Designing a minibinder for a Cyanothece response regulator receiver protein

The target is a response regulator receiver protein from Cyanothece sp.

Target sequence: MKALIVDQCLLLGTLLSRDLQDLGIGAIAVDTIARAKTEILRSKPDVLITDLFFKDGDFLEFASYRELFPIILLTIHHDSIGSDELKKGVDTCLHKSVNPIPLLVVAEKLVERRRAATLCRPILSGKI

Starting binder sequence: LAEQFRREMREVVADLMADPGDRKSRYNVPSMYRVAYARYRQGRNAGGVFTEEFLEEFRELVEDAYRAQGEDPSEFLRELRRAEEEEDALN

Modelled complex:
Amino acid sequence: MKALIVDQCLLLGTLLSRDLQDLGIGAIAVDTIARAKTEILRSKPDVLITDLFFKDGDFLEFASYRELFPIILLTIHHDSIGSDELKKGVDTCLHKSVNPIPLLVVAEKLVERRRAATLCRPILSGKI
Amino acid sequence: LAEQFRREMREVVADLMADPGDRKSRYNVPSMYRVAYARYRQGRNAGGVFTEEFLEEFRELVEDAYRAQGEDPSEFLRELRRAEEEEDALN
């Protein structure tokens, strides 16, 4: 499993990627939407882990990628985000300060759920 | 690592001071602070980067930036304290 981390603070994103690498998964961090899109084209991740805001936009710029892989939003506003906000562009939302072990557990469940759904029915192009 | 994080701290605080009403900058400073606090509390401190002394340095940087512009840092510092309290309640 490979994770792409998009964090406005590159050091914090890099530290999170190292935490996930220490747990045995591939992970890299970038700090802008543009760099994230370039990395997705170079090597598609199994899961995207995104911050709320970036210099070049916000997490909703990734919404169309939900057809390819699950997206996890990390935010300090976790308790105030309702289910409608989650349905707009992400599969789930966790606290920005989440420990890497629970984060990996959620990521693995989302990836496994997507793989199970693919085996049970055809992937429909254009479905959101 | 400590020097790189201090540089990124200064950058995000400078962005906030350049446009204090900007939603992104108003979010990004407390977001960085909360993660640094959480790493300190959880012992995931990257070889000693995230310490109480470092957190105090972060708060002082914010306070000094507000005072340099003749602005009151009190509301923002209360926001950082609230972020600590919320993190402590999670752990």
């Amino acid at each position: 499993m490979k994770a792409l981390i998009v964090d406005q603070c590159l050091l914090l994103g890099t530290l999170l990627s190292r935490d996930l690498q220490d747990l045995g998964i591939g992970a890299i961090a970038v700090d802008t939407i543009a760099r994230a899109k370039t990395e997705i084209l170079r090597s598609k991740p199994d899961v995207l882990i995104t911050d709320l805001f970036f210099k070049d936009g916000d997490f909703l710029e990734f919404a169309s990628y939900r057809e390819l892989f699950p997206i996890i939003l990390l935010t300090i506003h976790h308790d105030s985000i309702g289910s409608d906000e989650l349905k707009k562009g992400v599969d789930t939302c966790l606290h920005k300060s989440v420990n890497p072990i629970p984060l990996l557990v959620v990521a693995e469940k989302l990836v496994e759920r997507r793989r199970a759904a693919t085996l049970c029915r055809p992937i429909l192009s254009g479905k959101i | 690592l400590a020097e790189q994080f201090r540089r990124e701290m200064r950058e995000v605080v400078a962005d906030l001071m350049a446009d204090p009403g900007d939603r992104k900058s108003r979010y990004n400073v407390p977001s960085m602070y909360r993660v640094a606090y959480a790493r300190y509390r959880q012992g995931r401190n990257a070889g000693g980067v995230f310490t109480e002394e470092f957190l105090e340095e972060f708060r002082e940087l914010v306070e000094d930036a507000y005072r340099a512009q003749g602005e009151d840092p009190s509301e923002f510092l209360r926001e950082l304290r609230r972020a600590e309290e919320e993190e402590d309640a999670l752990n």

Every structure and binding outcome described here is a computational prediction, not a measurement.

1. Introduce R39K into the starting binder, our first working design, and what you get is a large decline in predicted binding. R39, in the binder's second helix, lies against target L15 and forms a salt bridge with target D19. Lysine keeps the bridge but loses the L15 contact, and binder E8 and M32 also lose contacts. Positive charge alone seems insufficient: arginine's reach and broad, flat end probably matter too.

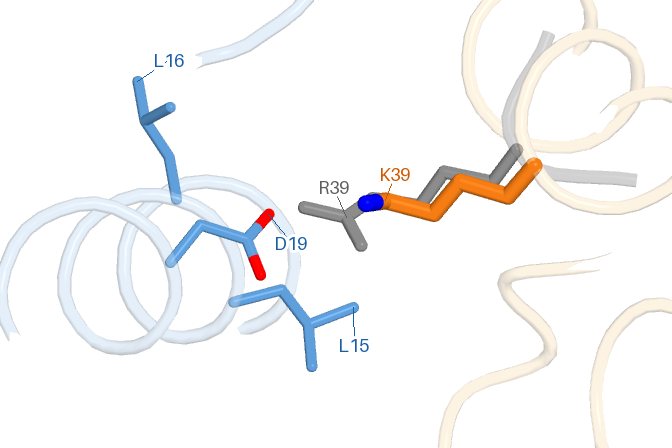
R39K beside target L15, L16 and D19, with the old side chain in gray, the new one in orange and target residues in blue. Throughout, dashed lines are the polar contacts of just the one model drawn; some don't hold up in repeat predictions, and the text doesn't count them.

2. E8D/R34K/R44Q in the binder is expected to lower affinity sharply. In the working design, E8 in the first helix touches target C9 and hydrogen-bonds to the target L11 backbone, R34 rests on target I76, and the loop residue R44 pairs with target D19 and touches P100. The variant cannot be placed reliably on the target, so its contacts are unknown. Shortening E8 or removing R44's charge could each plausibly hurt.

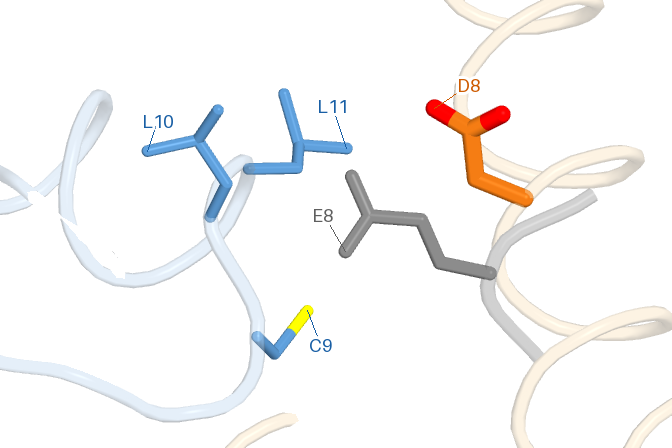
E8D near target C9, L10 and L11, with the variant laid onto the earlier design's pose.

3. For L1G/Y27R/E87Q, the predicted binding is far weaker than the working design's. Binder L1 only grazes target L11, and E87, in the fourth helix, hydrogen-bonds to target S97. Y27, in the second helix, nestles among target L52, F53, I76 and H77 and hydrogen-bonds to T75 and the I76 backbone. Again no dependable binding arrangement emerges. Replacing such a well-surrounded ring with a flexible, charged chain is the natural suspect, though that edit is not isolated.

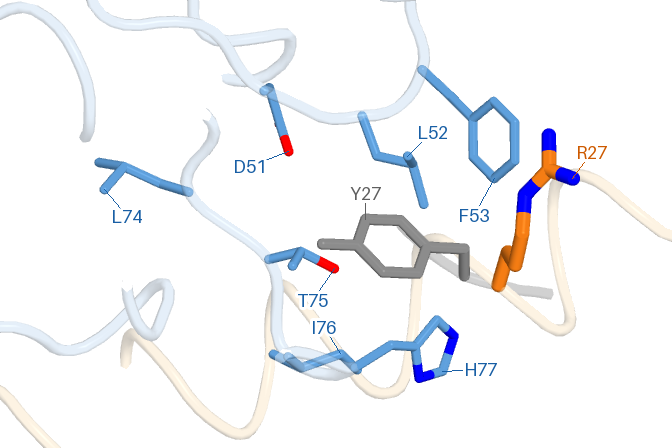
Y27R among target L52, F53, T75, I76 and H77, with the variant laid onto the earlier design's pose.

4. Given R34K/Q42R/R59I, the model would expect diminished binding. Binder position 34 leaves target I76 and hydrogen-bonds to target H95 instead. R42 forms hydrogen bonds to target N99 and the S97 backbone, where glutamine only brushed past, while position 59 stays off the interface. The new bonds do not explain the decline. Remember that polar groups give up water to bond with each other, so the net gain can be small.

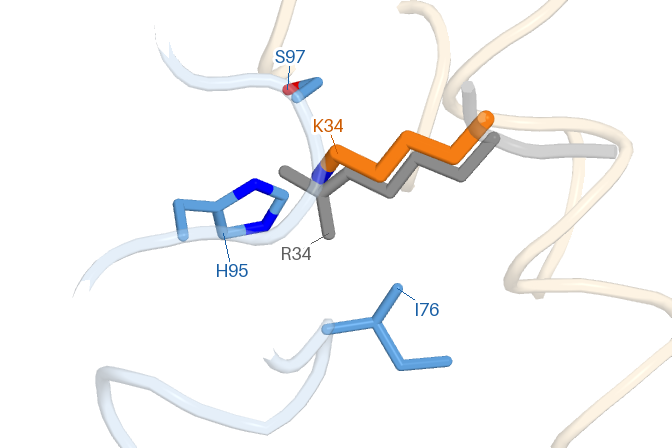
R34K near target I76, H95 and S97.

5. Introduce P30L and what you get is an improvement in predicted binding. Proline at this position in the binder's second helix sits against target I76, whereas leucine hardly reaches it, and binder E8 and M32 each lose a contact. The contacts therefore offer no explanation. One possibility is that leucine, which suits helices and has the backbone NH that proline lacks, steadies the helix carrying Y27 and R39. P30L is carried forward into the working design.

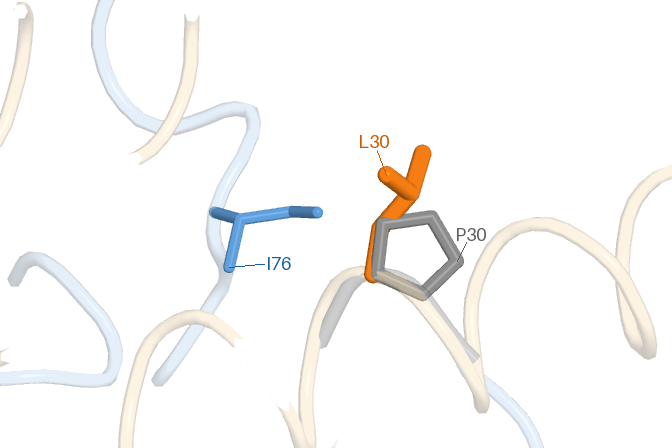
P30L beside target I76.

6. V35S in the binder is expected to lower affinity. V35, in the second helix, lies against target L12 and K96. Serine retains only L12, and binder M32 shifts from target L12 to C9. A branched, nonpolar side chain probably fills this space between a leucine and a lysine better than a small polar one. A new hydrogen bond from binder E8 to the target L10 backbone is apparently not enough to compensate.

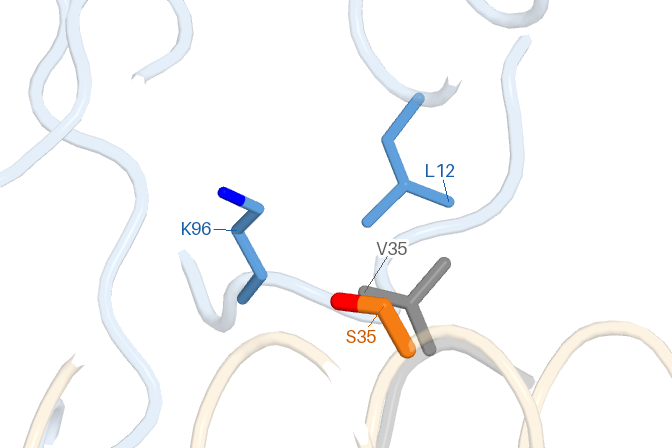
V35S between target L12 and K96.

7. For R34H/L61V/Y66A, the prediction is stronger binding than the working design's. Binder R34, which by now touches target I76 and hydrogen-bonds to H95, becomes a histidine resting on I76 alone. Binder E87 picks up a hydrogen bond to target H95, while Y27 loses its bond to the I76 backbone. Positions 61 and 66, in the third helix, lie away from the target and could act through the binder's fold. No edit can be credited separately, and all three join P30L in the working design.

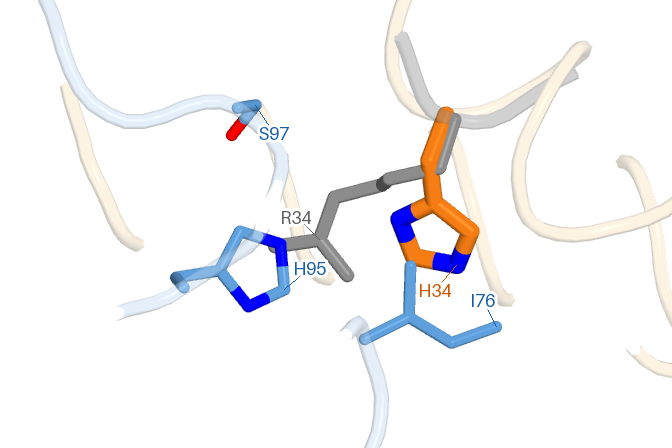
R34H near target I76, H95 and S97.

8. Given V35S again, now in the updated working design, the model would expect greatly diminished binding. As before, serine keeps target L12 and loses K96. Binder S31, H34 and A38 gain contacts, but E87 loses its hydrogen bond to target H95. The same edit costing predicted binding in two backgrounds strengthens the inference that position 35 needs valine's nonpolar bulk.

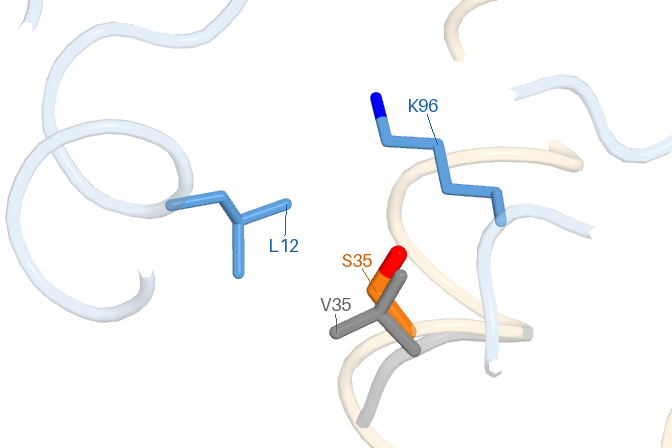
V35S with target L12 and K96.

9. Introduce A83L and what you get is a decline in predicted binding. Neither alanine nor leucine at this position in the binder's fourth helix makes lasting contact with the target. Binder H34 and A38 now touch target S97, while nearby E87 loses its bond to target H95. The larger side chain may nudge the binder's helices, but the contacts do not establish a cause.

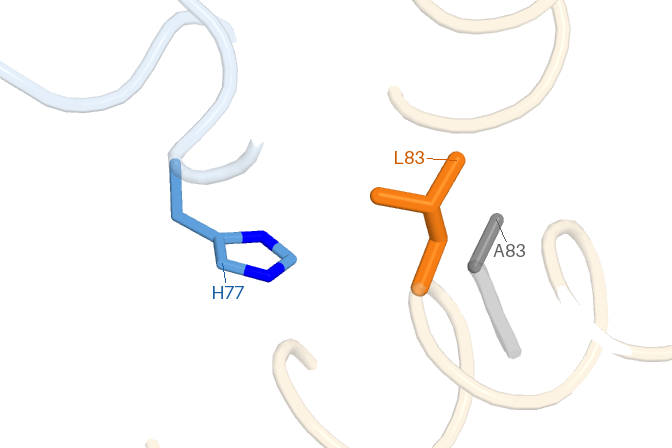
A83L shown with target H77.

10. A38H in the binder is expected to leave affinity about the same. Alanine here, in the second helix, only skims target S97. Histidine settles against it and hydrogen-bonds to its backbone and to target N99, and binder R44 also bonds to N99. There is evidently room for a larger residue, but extra bonds to this polar loop bring no clear predicted benefit. The working design keeps A38.

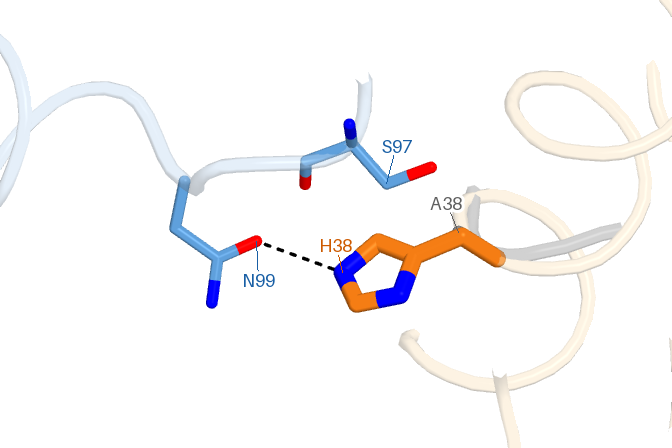
A38H beside target S97 and N99.

11. For L1E/Q4M/R39L, the predicted binding is weaker than the working design's. At the binder's N-terminus, E1 gains a salt bridge to target R18, and M4 lies against target L11 as glutamine did. L39 cannot pair with target D19 and has only a glancing contact with L15. Binder E87 also loses target H95. Losing arginine's two roles is a likely cost, although the accompanying edits prevent a firm assignment.

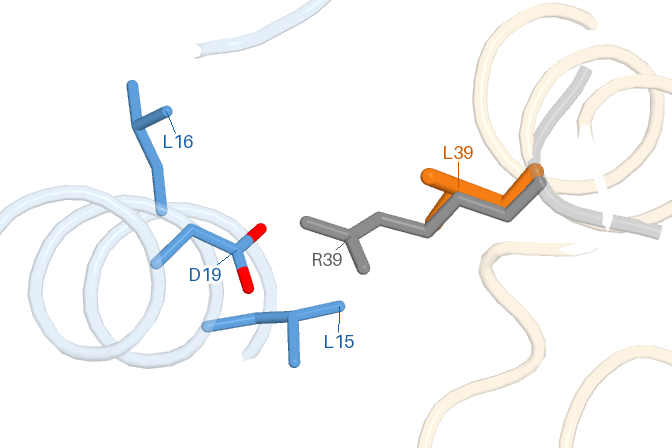
R39L near target L15, L16 and D19.

12. Given Y27H/A38P/R39Q, the model would expect much diminished binding. Binder Y27 now hydrogen-bonds to target D51 and T75; the smaller histidine loses those bonds and the contact with target H77. Q39 gives up the D19 salt bridge and most of its hold on target L15. P38 still skims target S97, but proline can distort the middle of a helix. Binder E87 also loses its bonds to target H95 and S97. Any of the edits could contribute.

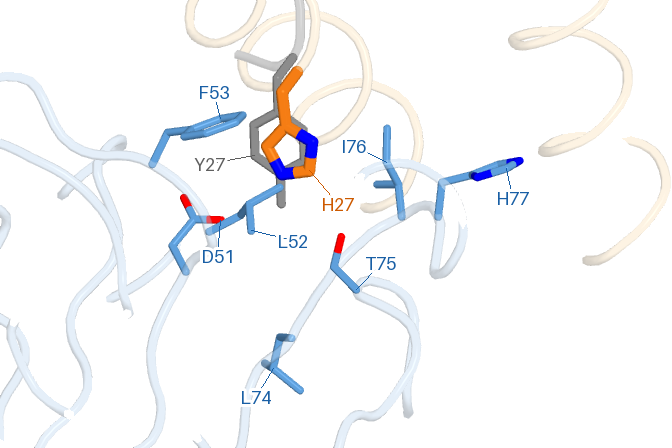
Y27H among target D51, L52, F53, T75, I76 and H77.

13. Introduce Y27F/L30M/R39G and what you get is a steep decline in predicted binding. Binder F27 keeps the ring's contacts but lacks the hydroxyl for bonding to target D51 and T75. M30, like leucine, scarcely meets target I76. G39 has no side chain to offer, and binder R44 loses its salt bridge too, leaving target D19 without either arginine partner. Both the missing hydroxyl and the lost charge pairing are plausible causes.

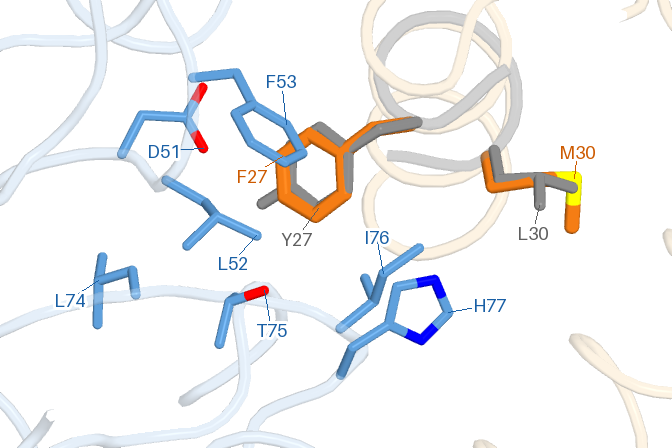
Y27F and L30M, with target D51, L52, F53, T75, I76 and H77.

14. F50Y in the binder is expected to lower affinity. F50 sits in a loop and leans on target L15. Tyrosine touches both L15 and L12, but binder R39 leaves target L15 and D19 and bonds to the backbone of target S97 and V98. The added hydroxyl may redirect that arginine. Always check what an edit does to the residues around it, as well as to its own contacts.

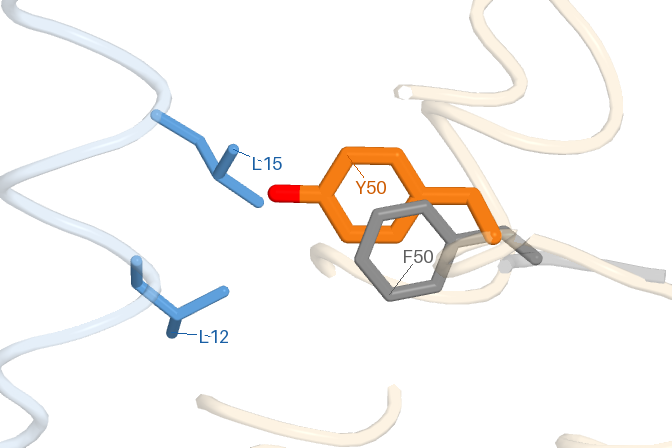
F50Y beside target L12 and L15.

15. For A46L, the prediction is weaker binding than the working design's. Both alanine and leucine at this binder loop position rest against target L15, and no other contact changes, so the contacts leave the decline unexplained. Binder R39 and F50 also meet target L15, and perhaps the extra bulk crowds this shared spot.

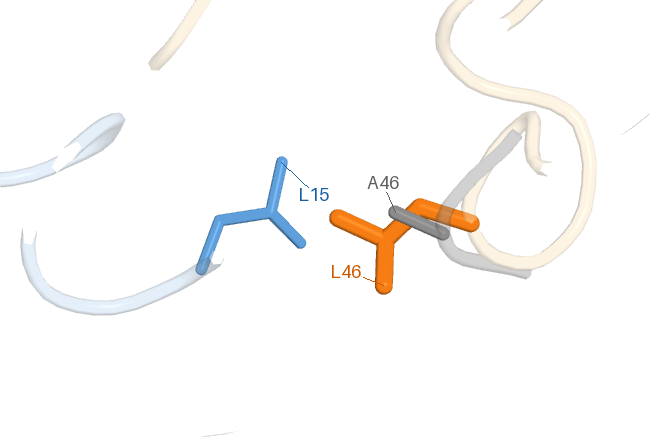
A46L beside target L15.

16. Given F50L, the model would expect essentially unaltered binding. Leucine touches target L15 more lightly than phenylalanine does, while binder S31, H34 and Q42 gain contacts and E87 loses target H95. Binder R39 keeps its partners, unlike with tyrosine. Position 50 thus seems able to do without a ring, and E87's bond to H95 appears dispensable here. The working design keeps F50.

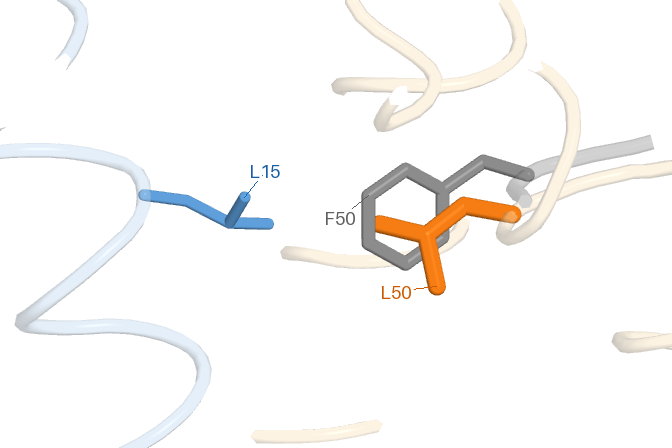
F50L beside target L15.

17. Introduce S31G/R39E/F50M and what you get is a large decline in predicted binding. Binder G31, like serine, just grazes target I76 and K96, and M50 lightly touches target L12 and L15. E39 puts a negative charge close to target D19, where arginine made a salt bridge. Repulsion is the most direct explanation, though glycine may also loosen the second helix and the edits are not separated.

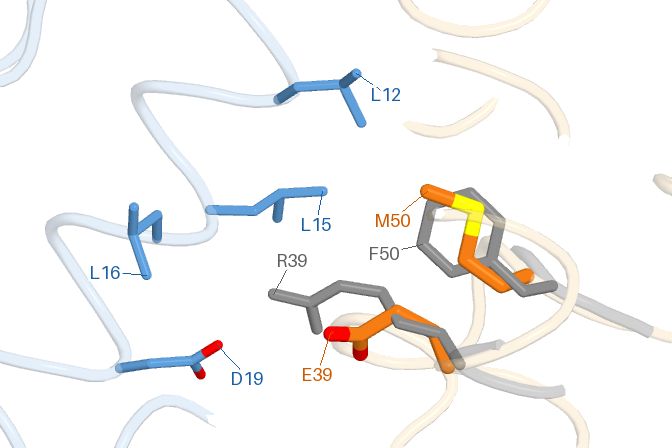
R39E and F50M near target L12, L15, L16 and D19.

The best design overall is the one from variant 7, carrying P30L/R34H/L61V/Y66A. Its interface is modelled with confidence, and it is predicted to bind far better than the starting binder.

Final binder sequence: LAEQFRREMREVVADLMADPGDRKSRYNVLSMYHVAYARYRQGRNAGGVFTEEFLEEFREVVEDAARAQGEDPSEFLRELRRAEEEEDALN

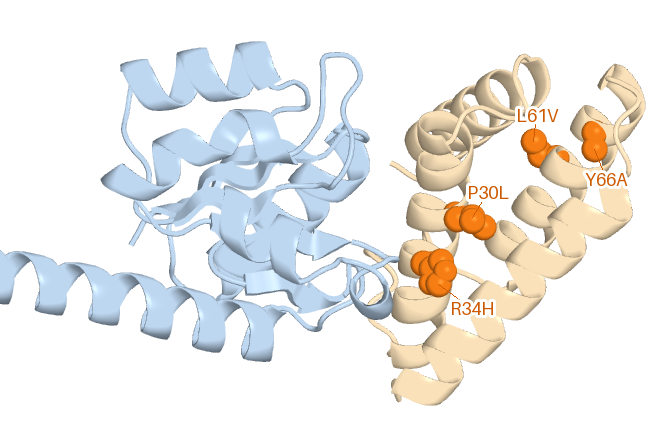
The whole final complex, with the target in pale blue, the binder in pale orange and side chains that differ from the start as orange spheres.

What does this target want? The predictions favor a binder that covers the helical patch of target L11, L12 and L15 with mostly nonpolar side chains. Binder F5, M32, V35, A46 and F50 do this, helped by Q4 and E8. Valine is preferred to serine at 35, alanine to leucine at 46, and phenylalanine or leucine to tyrosine at 50. Beside that patch, the predictions favor arginine at binder position 39, spanning target L15 and D19, with binder R44 also pairing with D19. Even lysine is a poor substitute at 39.

The other apparent anchor is binder Y27, with its ring among target L52, F53, I76 and H77 and its hydrogen bonds to D51 and T75. Every variant replacing it is predicted to bind far worse, although each carries other edits. Binder K24 adds contacts at target F53 and F54, H34 rests on I76, and E87 and L90 meet H95. Leucine is favored over proline at binder position 30, despite touching the target less.

The predictions argue against placing negative charge near target D19, adding bulk at binder position 83, or counting on extra hydrogen bonds to target S97 and N99. They favor preserving the anchors and judging each edit by the whole complex, since more contacts need not mean better modelled binding.